Tuning an antibody against Clostridium Imm6

The target, immunity protein Imm6 from Clostridium, possibly one domain of it: MNTQDIIDFLEDNDISEIEELKSDDESIILKLYYDFDQDETSAARAYANEESDVEEDSDEWYRDWYLAYLYDIAKDTLEEILEEMNEEFNTSSLLKIIPDNASSSEYMKFAAIVCSEEYEEDLEEELNDYV

The starting antibody Fv: VH: EVKLEESGGGLVQPGGSMKLSCAASGFTFPQGPTDWVRQSPEKGLEWVAEIKNIPGSQAIHYAESVKGRFTVSRDDSKSSVYLQMNSLRAEDTGIYYCSGRGYDYWGQGTLVTVSA VL: QVVLTQSPGIMSASPGEKVTITCSASSSVFIVYWFQQKPGTSPKLWIYSTSILQSGVPARFRGSGSGTSYSLTISRMEAEDAATYYCQQAFNLPVTFGGGTKLEIK

This is the structural model for those sequences.
Amino acid sequence: MNTQDIIDFLEDNDISEIEELKSDDESIILKLYYDFDQDETSAARAYANEESDVEEDSDEWYRDWYLAYLYDIAKDTLEEILEEMNEEFNTSSLLKIIPDNASSSEYMKFAAIVCSEEYEEDLEEELNDYV
Amino acid sequence: EVKLEESGGGLVQPGGSMKLSCAASGFTFPQGPTDWVRQSPEKGLEWVAEIKNIPGSQAIHYAESVKGRFTVSRDDSKSSVYLQMNSLRAEDTGIYYCSGRGYDYWGQGTLVTVSA
Amino acid sequence: QVVLTQSPGIMSASPGEKVTITCSASSSVFIVYWFQQKPGTSPKLWIYSTSILQSGVPARFRGSGSGTSYSLTISRMEAEDAATYYCQQAFNLPVTFGGGTKLEIK
């Protein structure tokens, strides 16, 4: 597994701010940012307003509906990119959100572990040290 | 690695004006909030202003102590964020830092001294 | 505004000693950040999201807490850990910082 090939693949898929939290021959752990565009934030607002009974922009509206929708978009999109990466490089990966404050709802931070398919360690246990 | 660099500090008289710049090294200023934080021996670290959700001016917030005197702006074509400081007071003296992606990235700071 | 009170304001620790720095918030916050600053340099993000170490931060550091009570712990003090540490919240505007804890090596 070549770290630079993984980073180049992610950059080719519009993931431009990649930080290596851990890098060795067996596995790498990366910090990623998913930036929301206006279509995504508008959809999240529409979802929160249409599907919830709570007041728009309240703490519950924001936390349980608006951000939950954005989280699903970001996670699903990043996982699709990682799945394509895994097929190209014969790797396995796991993705977890890094918690952040409400003032950063314009983006979400994630940690990803990437390893060869033959790597036998518990990916979630290893990744949890970085989220 | 994204690096931020502040510039524009110096000595200024009370009541004067000064404009600080925050530029990203490399090509593109990172998305997300950009904050101005100042530091003095008397007050420690003090948040000054935040700009987020480009291009919305409604996403700009100021500390009460600077509201009406300071203006934050962003120019994506120059990969820069600015802090226009007017009606400066002695208590505005300090090292001014910009931070990006909220507080993930910090510049080295630029010194502003407001003294008669 | 949320007031962050750090304790102690200044302390000394011998090499190998466990160090705990606390940050108390006047009202509940979601997460805190910790910054390390050495003289003549800018603050550096040290621990984000309460407990996650920034890249390059030694594993002897740990962050923990919730609500109004947060802490930074060094399991075994080293000379390079001597610095001033600041906690910060940005959950509620205005963004506020703690007063800092100056950690010195004996």
């Amino acid at each position: 597994m070549n770290t630079q090939d993984i980073i180049d693949f992610l950059e080719d898929n519009d993931i431009s701010e990649i930080e290596e939290l851990k890098s060795d021959d067996e596995s790498i752990i990366l910090k990623l940012y998913y930036d929301f565009d206006q279509d995504e934030t508008s959809a999240a607002r529409a979802y929160a307003n249409e599907e919830s009974d709570v007041e728009e922009d309240s703490d519950e509206w924001y936390r349980d509906w608006y951000l939950a929708y954005l989280y699903d978009i970001a996670k699903d999109t990043l996982e699709e990119i990682l799945e394509e990466m895994n097929e190209e490089f014969n790797t396995s990966s796991l993705l977890k959100i890094i918690p952040d404050n409400a003032s950063s709802s314009e983006y979400m931070k994630f940690a990803a572990i990437v390893c060869s398919e033959e790597y036998e360690e518990d990916l979630e246990e290893e990744l949890n040290d970085y989220v | 690695e994204v690096k931020l660099e502040e510039s524009g500090g110096g000595l200024v008289q009370p009541g004067g004006s000064m404009k600080l710049s925050c530029a990203a090294s490399g090509f593109t200023f990172p998305q997300g909030p950009t904050d101005w934080v100042r530091q003095s021996p008397e007050k420690g670290l003090e948040w000054v202003a935040e700009i987020k959700n480009i291009p919305g001016s409604q996403a700009i917030h100021y500390a009460e102590s600077v509201k009406g005197r300071f203006t934050v702006s962003r120019d994506d074509s120059k990969s820069s964020v600015y802090l226009q400081m007017n009606s400066l007071r002695a208590e505005d003296t300090g090292i001014y830092y910009c931070s990006g992606r909220g507080y993930d990235y910090w510049g080295q700071g630029t010194l502003v001294t407001v003294s008669a | 505004q949320v007031v962050l009170t750090q304790s102690p304001g200044i302390m000394s620790a011998s090499p190998g000693e466990k160090v705990t720095i606390t940050c108390s918030a006047s009202s509940s916050v979601f997460i805190v950040y910790w910054f390390q600053q050495k003289p003549g340099t800018s603050p550096k993000l040290w621990i984000y999201s309460t407990s996650i170490l920034q890249s390059g931060v030694p594993a002897r550091f740990r962050g923990s807490g919730s609500g109004t009570s947060y802490s930074l712990t060094i399991s075994r003090m080293e000379a390079e850990d001597a610095a001033t540490y600041y906690c910060q919240q940005a959950f509620n505007l205005p963004v506020t910082f703690g007063g800092g804890t100056k950690l010195e090596i004996k």

All structures and binding effects here are inferred by computation, not observed. Antibody residues are marked HC or LC, for heavy or light chain, and numbered sequentially along each chain. Unmarked residues belong to the target.

The site spans a strand surface bearing K31, Y33, D35, Y107 and K109, with E17 nearby, and a loop running from I98 to E106. The heavy chain starts over the strands and E106, while the light chain mainly meets I98 through N101.

1. We begin with HC P33V, HC K52E and HC D104Y. The proline rests on Y107, the lysine on E106, and the aspartate forms salt bridges with target K31 and K109 and a hydrogen bond with target Y33. This variant is less likely to bind, by the model. It has no reliable placement on the target. Removing an acid from between lysines and adding one beside E106 could both hurt.

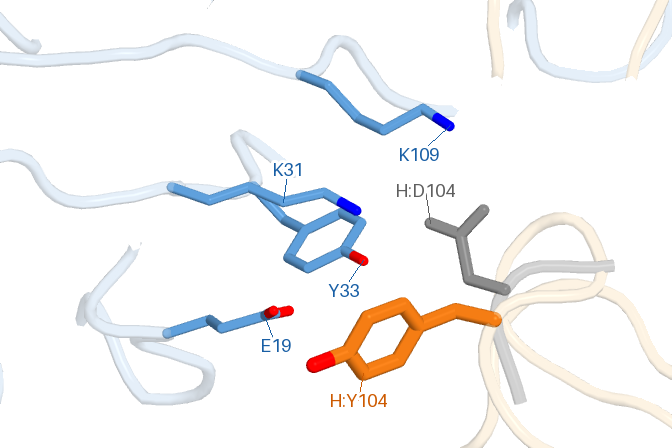
HC D104Y laid onto the earlier pose near target K31, Y33 and K109, with the old side chain gray, the new one orange and target residues blue. These views use one predicted model apiece and draw its polar contacts as dashes; only those that persist from model to model count as bonds in the text.

2. Next come HC R101I, HC Y105W and LC S49I. The arginine pairs with E17 and D35 and lies against target Y33 and Y107, the tyrosine grazes E17 and target Y33, and the serine hydrogen-bonds to the P99 backbone. The combination is computed to be unfavorable. No dependable pose emerges, plausibly because isoleucine can replace neither a charge nor a hydroxyl.

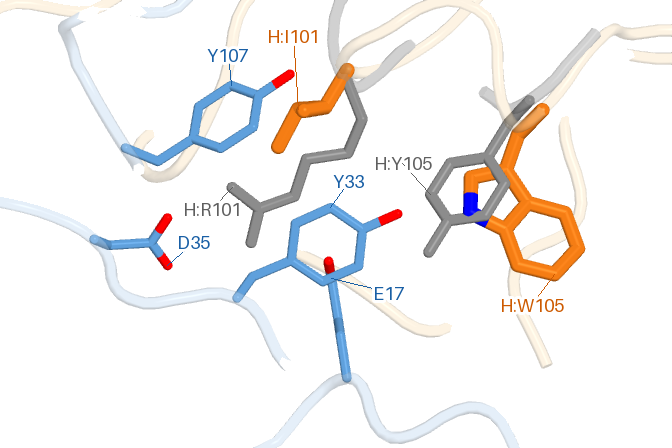
HC R101I and HC Y105W laid onto the earlier pose near target E17, Y33, D35 and Y107.

3. Now take HC Q31K and HC G56N. The glutamine leans on D35, and the glycine has no lasting contact. By the model, the variant is far more likely to bind, and it becomes the best design so far. The lysine adds a salt bridge to D35, while the asparagine hydrogen-bonds to Q38. Both suit this polar, acidic edge, and either could account for the gain.

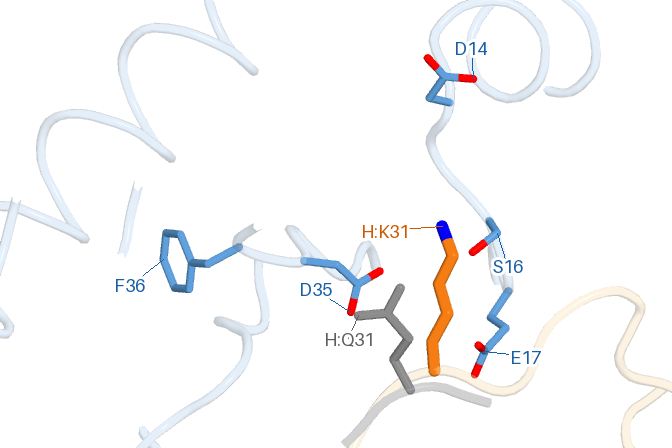
HC Q31K near target D14, E17 and D35.

4. HC K31R replaces that lysine at D35, and LC Q54N shortens a side chain that brushes E19 and target K31. The pair is computed to be unfavorable. Arginine still touches D35 but lacks the salt bridge, and the asparagine's contacts stay faint. Positive charge may help only with the right geometry.

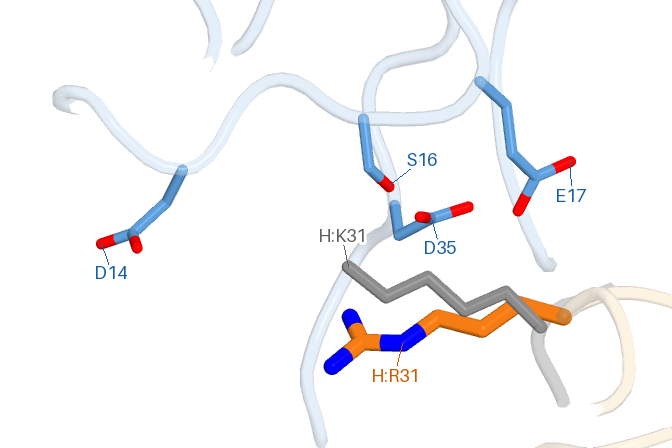
HC K31R near target D14, E17 and D35.

5. HC P33N changes the proline on Y107, and LC S55Q a serine at the fringe of E19 and E20. Binding is less likely, by the model. Asparagine meets E106, glutamine meets Y130, and the pose shifts, gaining contacts around D14 and E17 but losing the bond from LC Y33 to K109. Proline's rigidity may help seat the antibody.

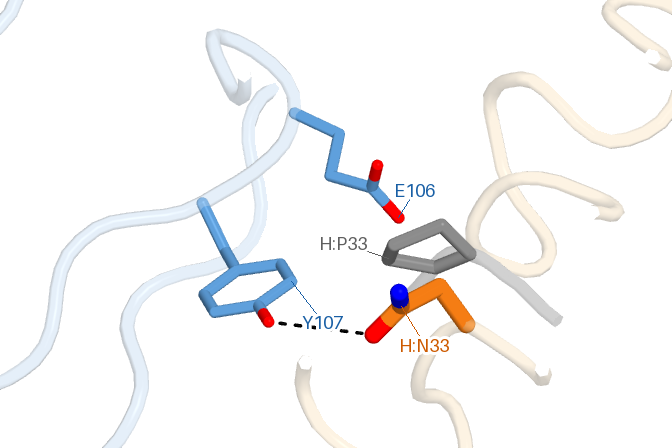
HC P33N with target E106 and Y107.

6. This variant combines HC N53S, HC D104E and LC F91W. The asparagine's backbone bonds to E106, the aspartate bridges target K31 and K109, and the phenylalanine skims N101 and S103. The result is computed to be favorable, and we carry all three forward. Serine adds a side-chain hydrogen bond to E106. The longer glutamate keeps both salt bridges and now packs against target Y33. Tryptophan spreads over R63, N101 and A102, with a backbone bond to N101. A closer fit probably helps, though we cannot apportion the credit.

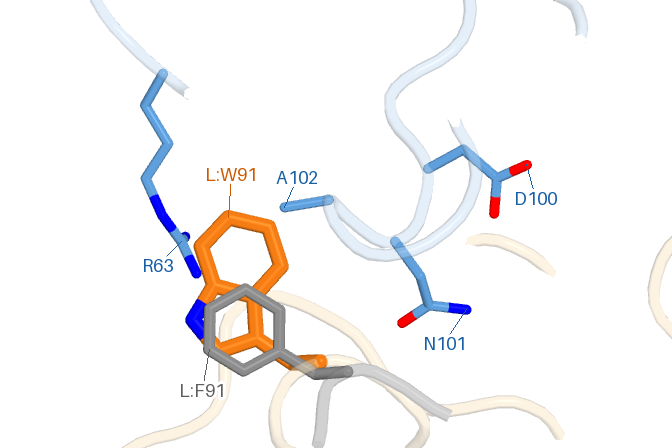
LC F91W with target R63, N101 and A102.

7. HC Q58H alters a residue with no steady partner, and LC W91T removes the ring on R63, N101 and A102. By the model, binding is about as likely as before, so the best design so far stands. Threonine keeps only the backbone bond, histidine reaches D57, and the light chain gains packing on I98 and D100. Either the ring contributes little or these contacts compensate.

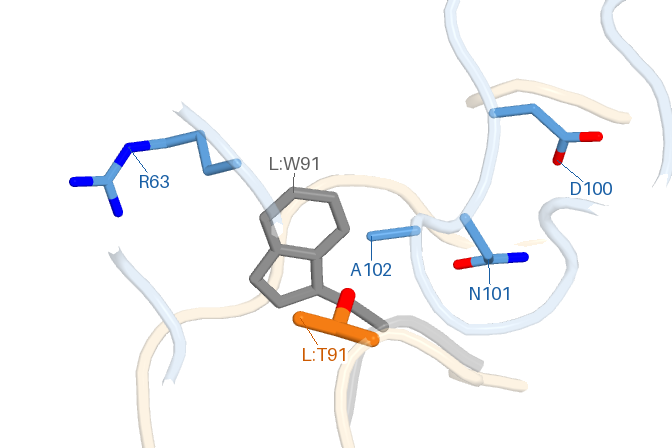
LC W91T near target R63, N101 and A102.

8. We turn to HC S57Y, HC R101K and LC Y48F. The serine has no regular contact, the arginine bridges E17 and D35, and the tyrosine lightly touches I98 and its neighbors. Together these are computed to be highly unfavorable. Yet lysine retains both salt bridges, the new tyrosine reaches R45 and D57, and phenylalanine sits on target K31 and I98. The contacts do not explain the drop.

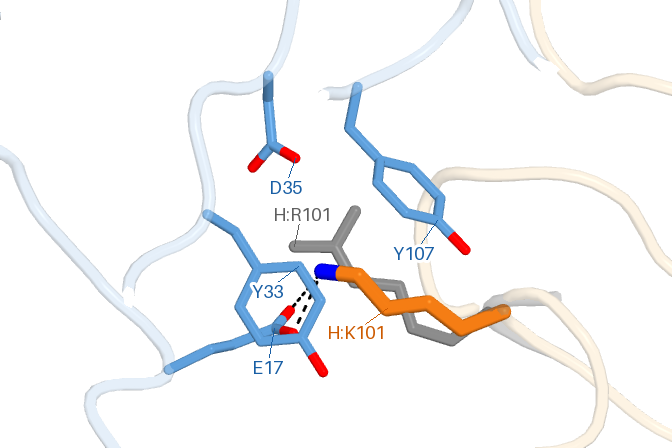
HC R101K with target E17, Y33, D35 and Y107.

9. Consider LC I52Y and LC A90S. Isoleucine lies on Y130 and V131, and alanine touches N101, its backbone bonded to S103. The variant is less likely to bind, by the model. Tyrosine trades Y130 for I98 and P99. Serine hydrogen-bonds to N101, but the backbone bonds from LC 90 and LC W91 disappear. The larger side chains may unsettle the fit along this loop.

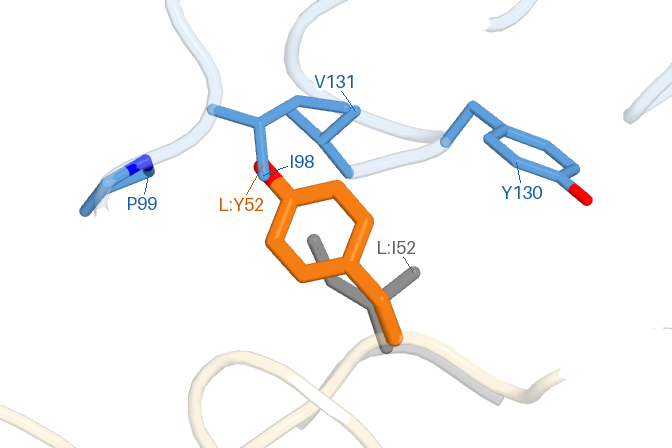
LC I52Y near target I98, P99, Y130 and V131.

10. Here we have HC Y105F, LC F30M and LC Y48H. The old residues, respectively, hydrogen-bond to E17, rest on P99, and skirt I98 and K109. This set is computed to be unfavorable. Histidine gains a bond to K109, but phenylalanine has no hydroxyl for E17 and methionine hardly reaches P99. HC E104 also sits close to E17, so repulsion may add to those losses.

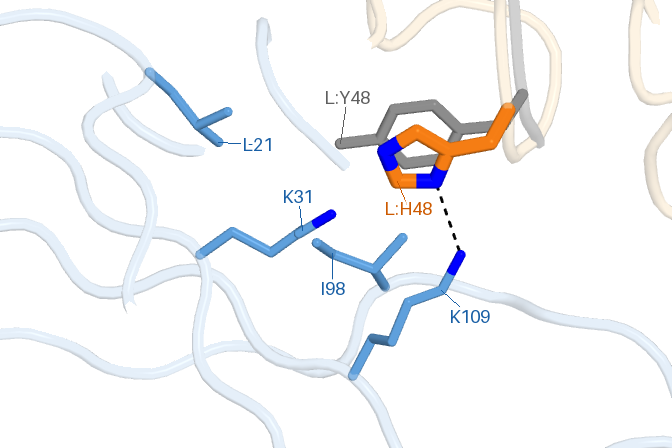
LC Y48H near target K31, I98 and K109.

11. The next mutations are HC P55A, HC Q58Y and LC N92Y. The proline just reaches Q38, and the other two have no steady contacts. By the model, this variant is more likely to bind, and it is now the best design so far. Alanine packs on D37 and bonds through its backbone to T41. HC N56 now bonds to S105 and E106, although HC I54 loses E106 and LC W91 its backbone bond. The tyrosines touch little, so a rearranged heavy-chain loop, perhaps freed by losing proline, is a plausible reason.

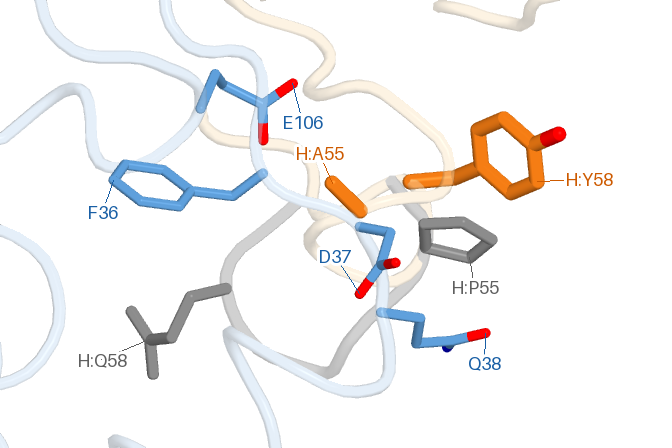
HC P55A and HC Q58Y near target D37, Q38 and E106, with the old binder laid onto the new pose.

12. HC N56K, HC R101Y and HC E104W replace the partners of S105 and E106, of E17 and D35, and of target K31 and K109. Binding is far less likely, by the model. There is no trustworthy pose, probably because neutral rings cannot sustain the salt bridges.

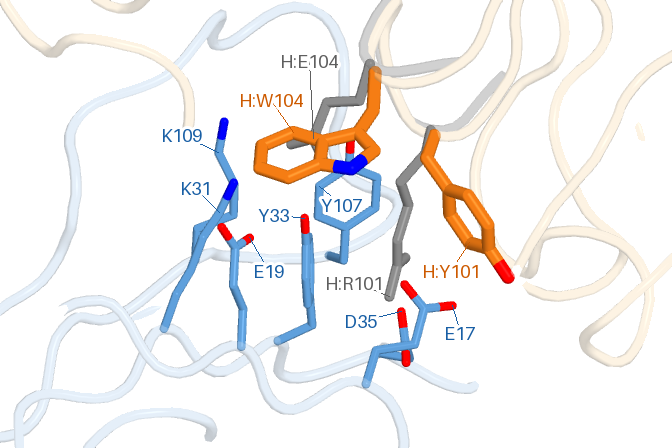
HC R101Y and HC E104W laid onto the earlier pose near target E17, K31, Y33, D35 and K109.

13. HC G32M enlarges a glycine bordering E106 and Y107, and LC Y92R replaces the tyrosine grazing D59. The change is computed to be unfavorable. Arginine makes a salt bridge with D59, while methionine finds no stable partner. The loop may need glycine's flexibility, and an outlying charge pair may be worth little.

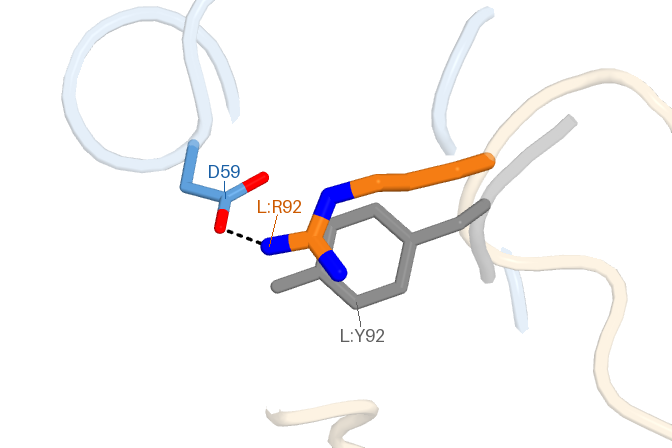
LC Y92R with target D59.

14. Then come HC P33E, HC N56S and HC R101K. Proline now rests on E106, asparagine bonds to S105 and E106, and arginine holds E17 and D35. The variant is much less likely to bind, by the model. Glutamate's backbone bonds to E106, bringing two acids close. Serine loses S105, and lysine loses D35, which pairs with HC K31 instead. Each could contribute.

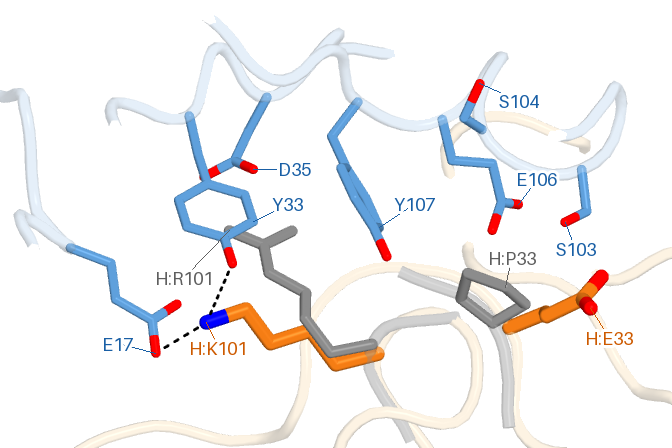
HC R101K and HC P33E near target E17, D35, E106 and Y107.

15. This variant carries HC S53Q, HC R101Y and LC Y92M. Serine bonds to E106, arginine spans E17 and D35, and tyrosine is barely in reach of D59. These mutations are computed to be strongly unfavorable. Again no credible pose appears, and the missing positive charge is a likely cause.

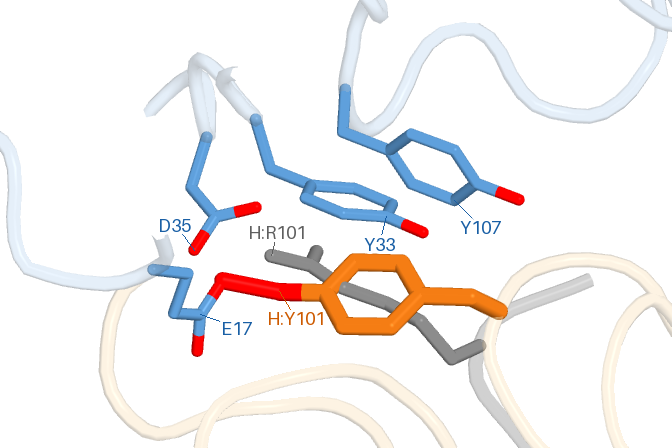
HC R101Y laid onto the earlier pose near target E17, Y33, D35 and Y107.

The best design overall is variant 11, which carries HC Q31K, HC N53S, HC P55A, HC G56N, HC Q58Y, HC D104E, LC F91W and LC N92Y. By the model, it is far more likely to bind than the start, and its interface is confidently predicted.

Its sequence: VH: EVKLEESGGGLVQPGGSMKLSCAASGFTFPKGPTDWVRQSPEKGLEWVAEIKSIANSYAIHYAESVKGRFTVSRDDSKSSVYLQMNSLRAEDTGIYYCSGRGYEYWGQGTLVTVSA VL: QVVLTQSPGIMSASPGEKVTITCSASSSVFIVYWFQQKPGTSPKLWIYSTSILQSGVPARFRGSGSGTSYSLTISRMEAEDAATYYCQQAWYLPVTFGGGTKLEIK

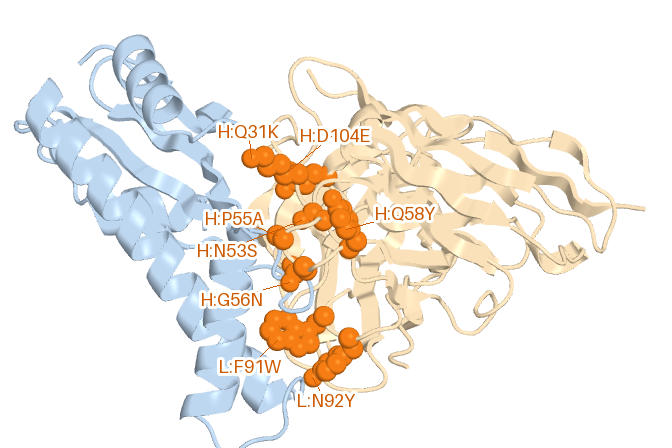
The final complex, with the target pale blue, the binder pale orange and side chains that differ from the start as orange spheres.

So what does this target want? The predictions favor complementary charges around target Y33: arginine at HC 101 for E17 and D35, and an acid at HC 104 for target K31 and K109. Every variant replacing that arginine fares worse, even with lysine, though always alongside other mutations.

Around this center, they favor lysine at HC 31 beside D35, alanine at HC 55 against D37, and small polar residues at HC 53 and HC 56 for S105 and E106. On the light chain, they favor keeping the hydroxyls of LC Y33 for D100 and K109 and of LC S49 for P99, with LC I52 on V131. LC 91 appears more tolerant.

The predictions discourage neutral replacements for the central charges, new acids beside E106, and disturbing HC G32 or HC P33. An extra contact at the rim does not by itself make predicted binding stronger.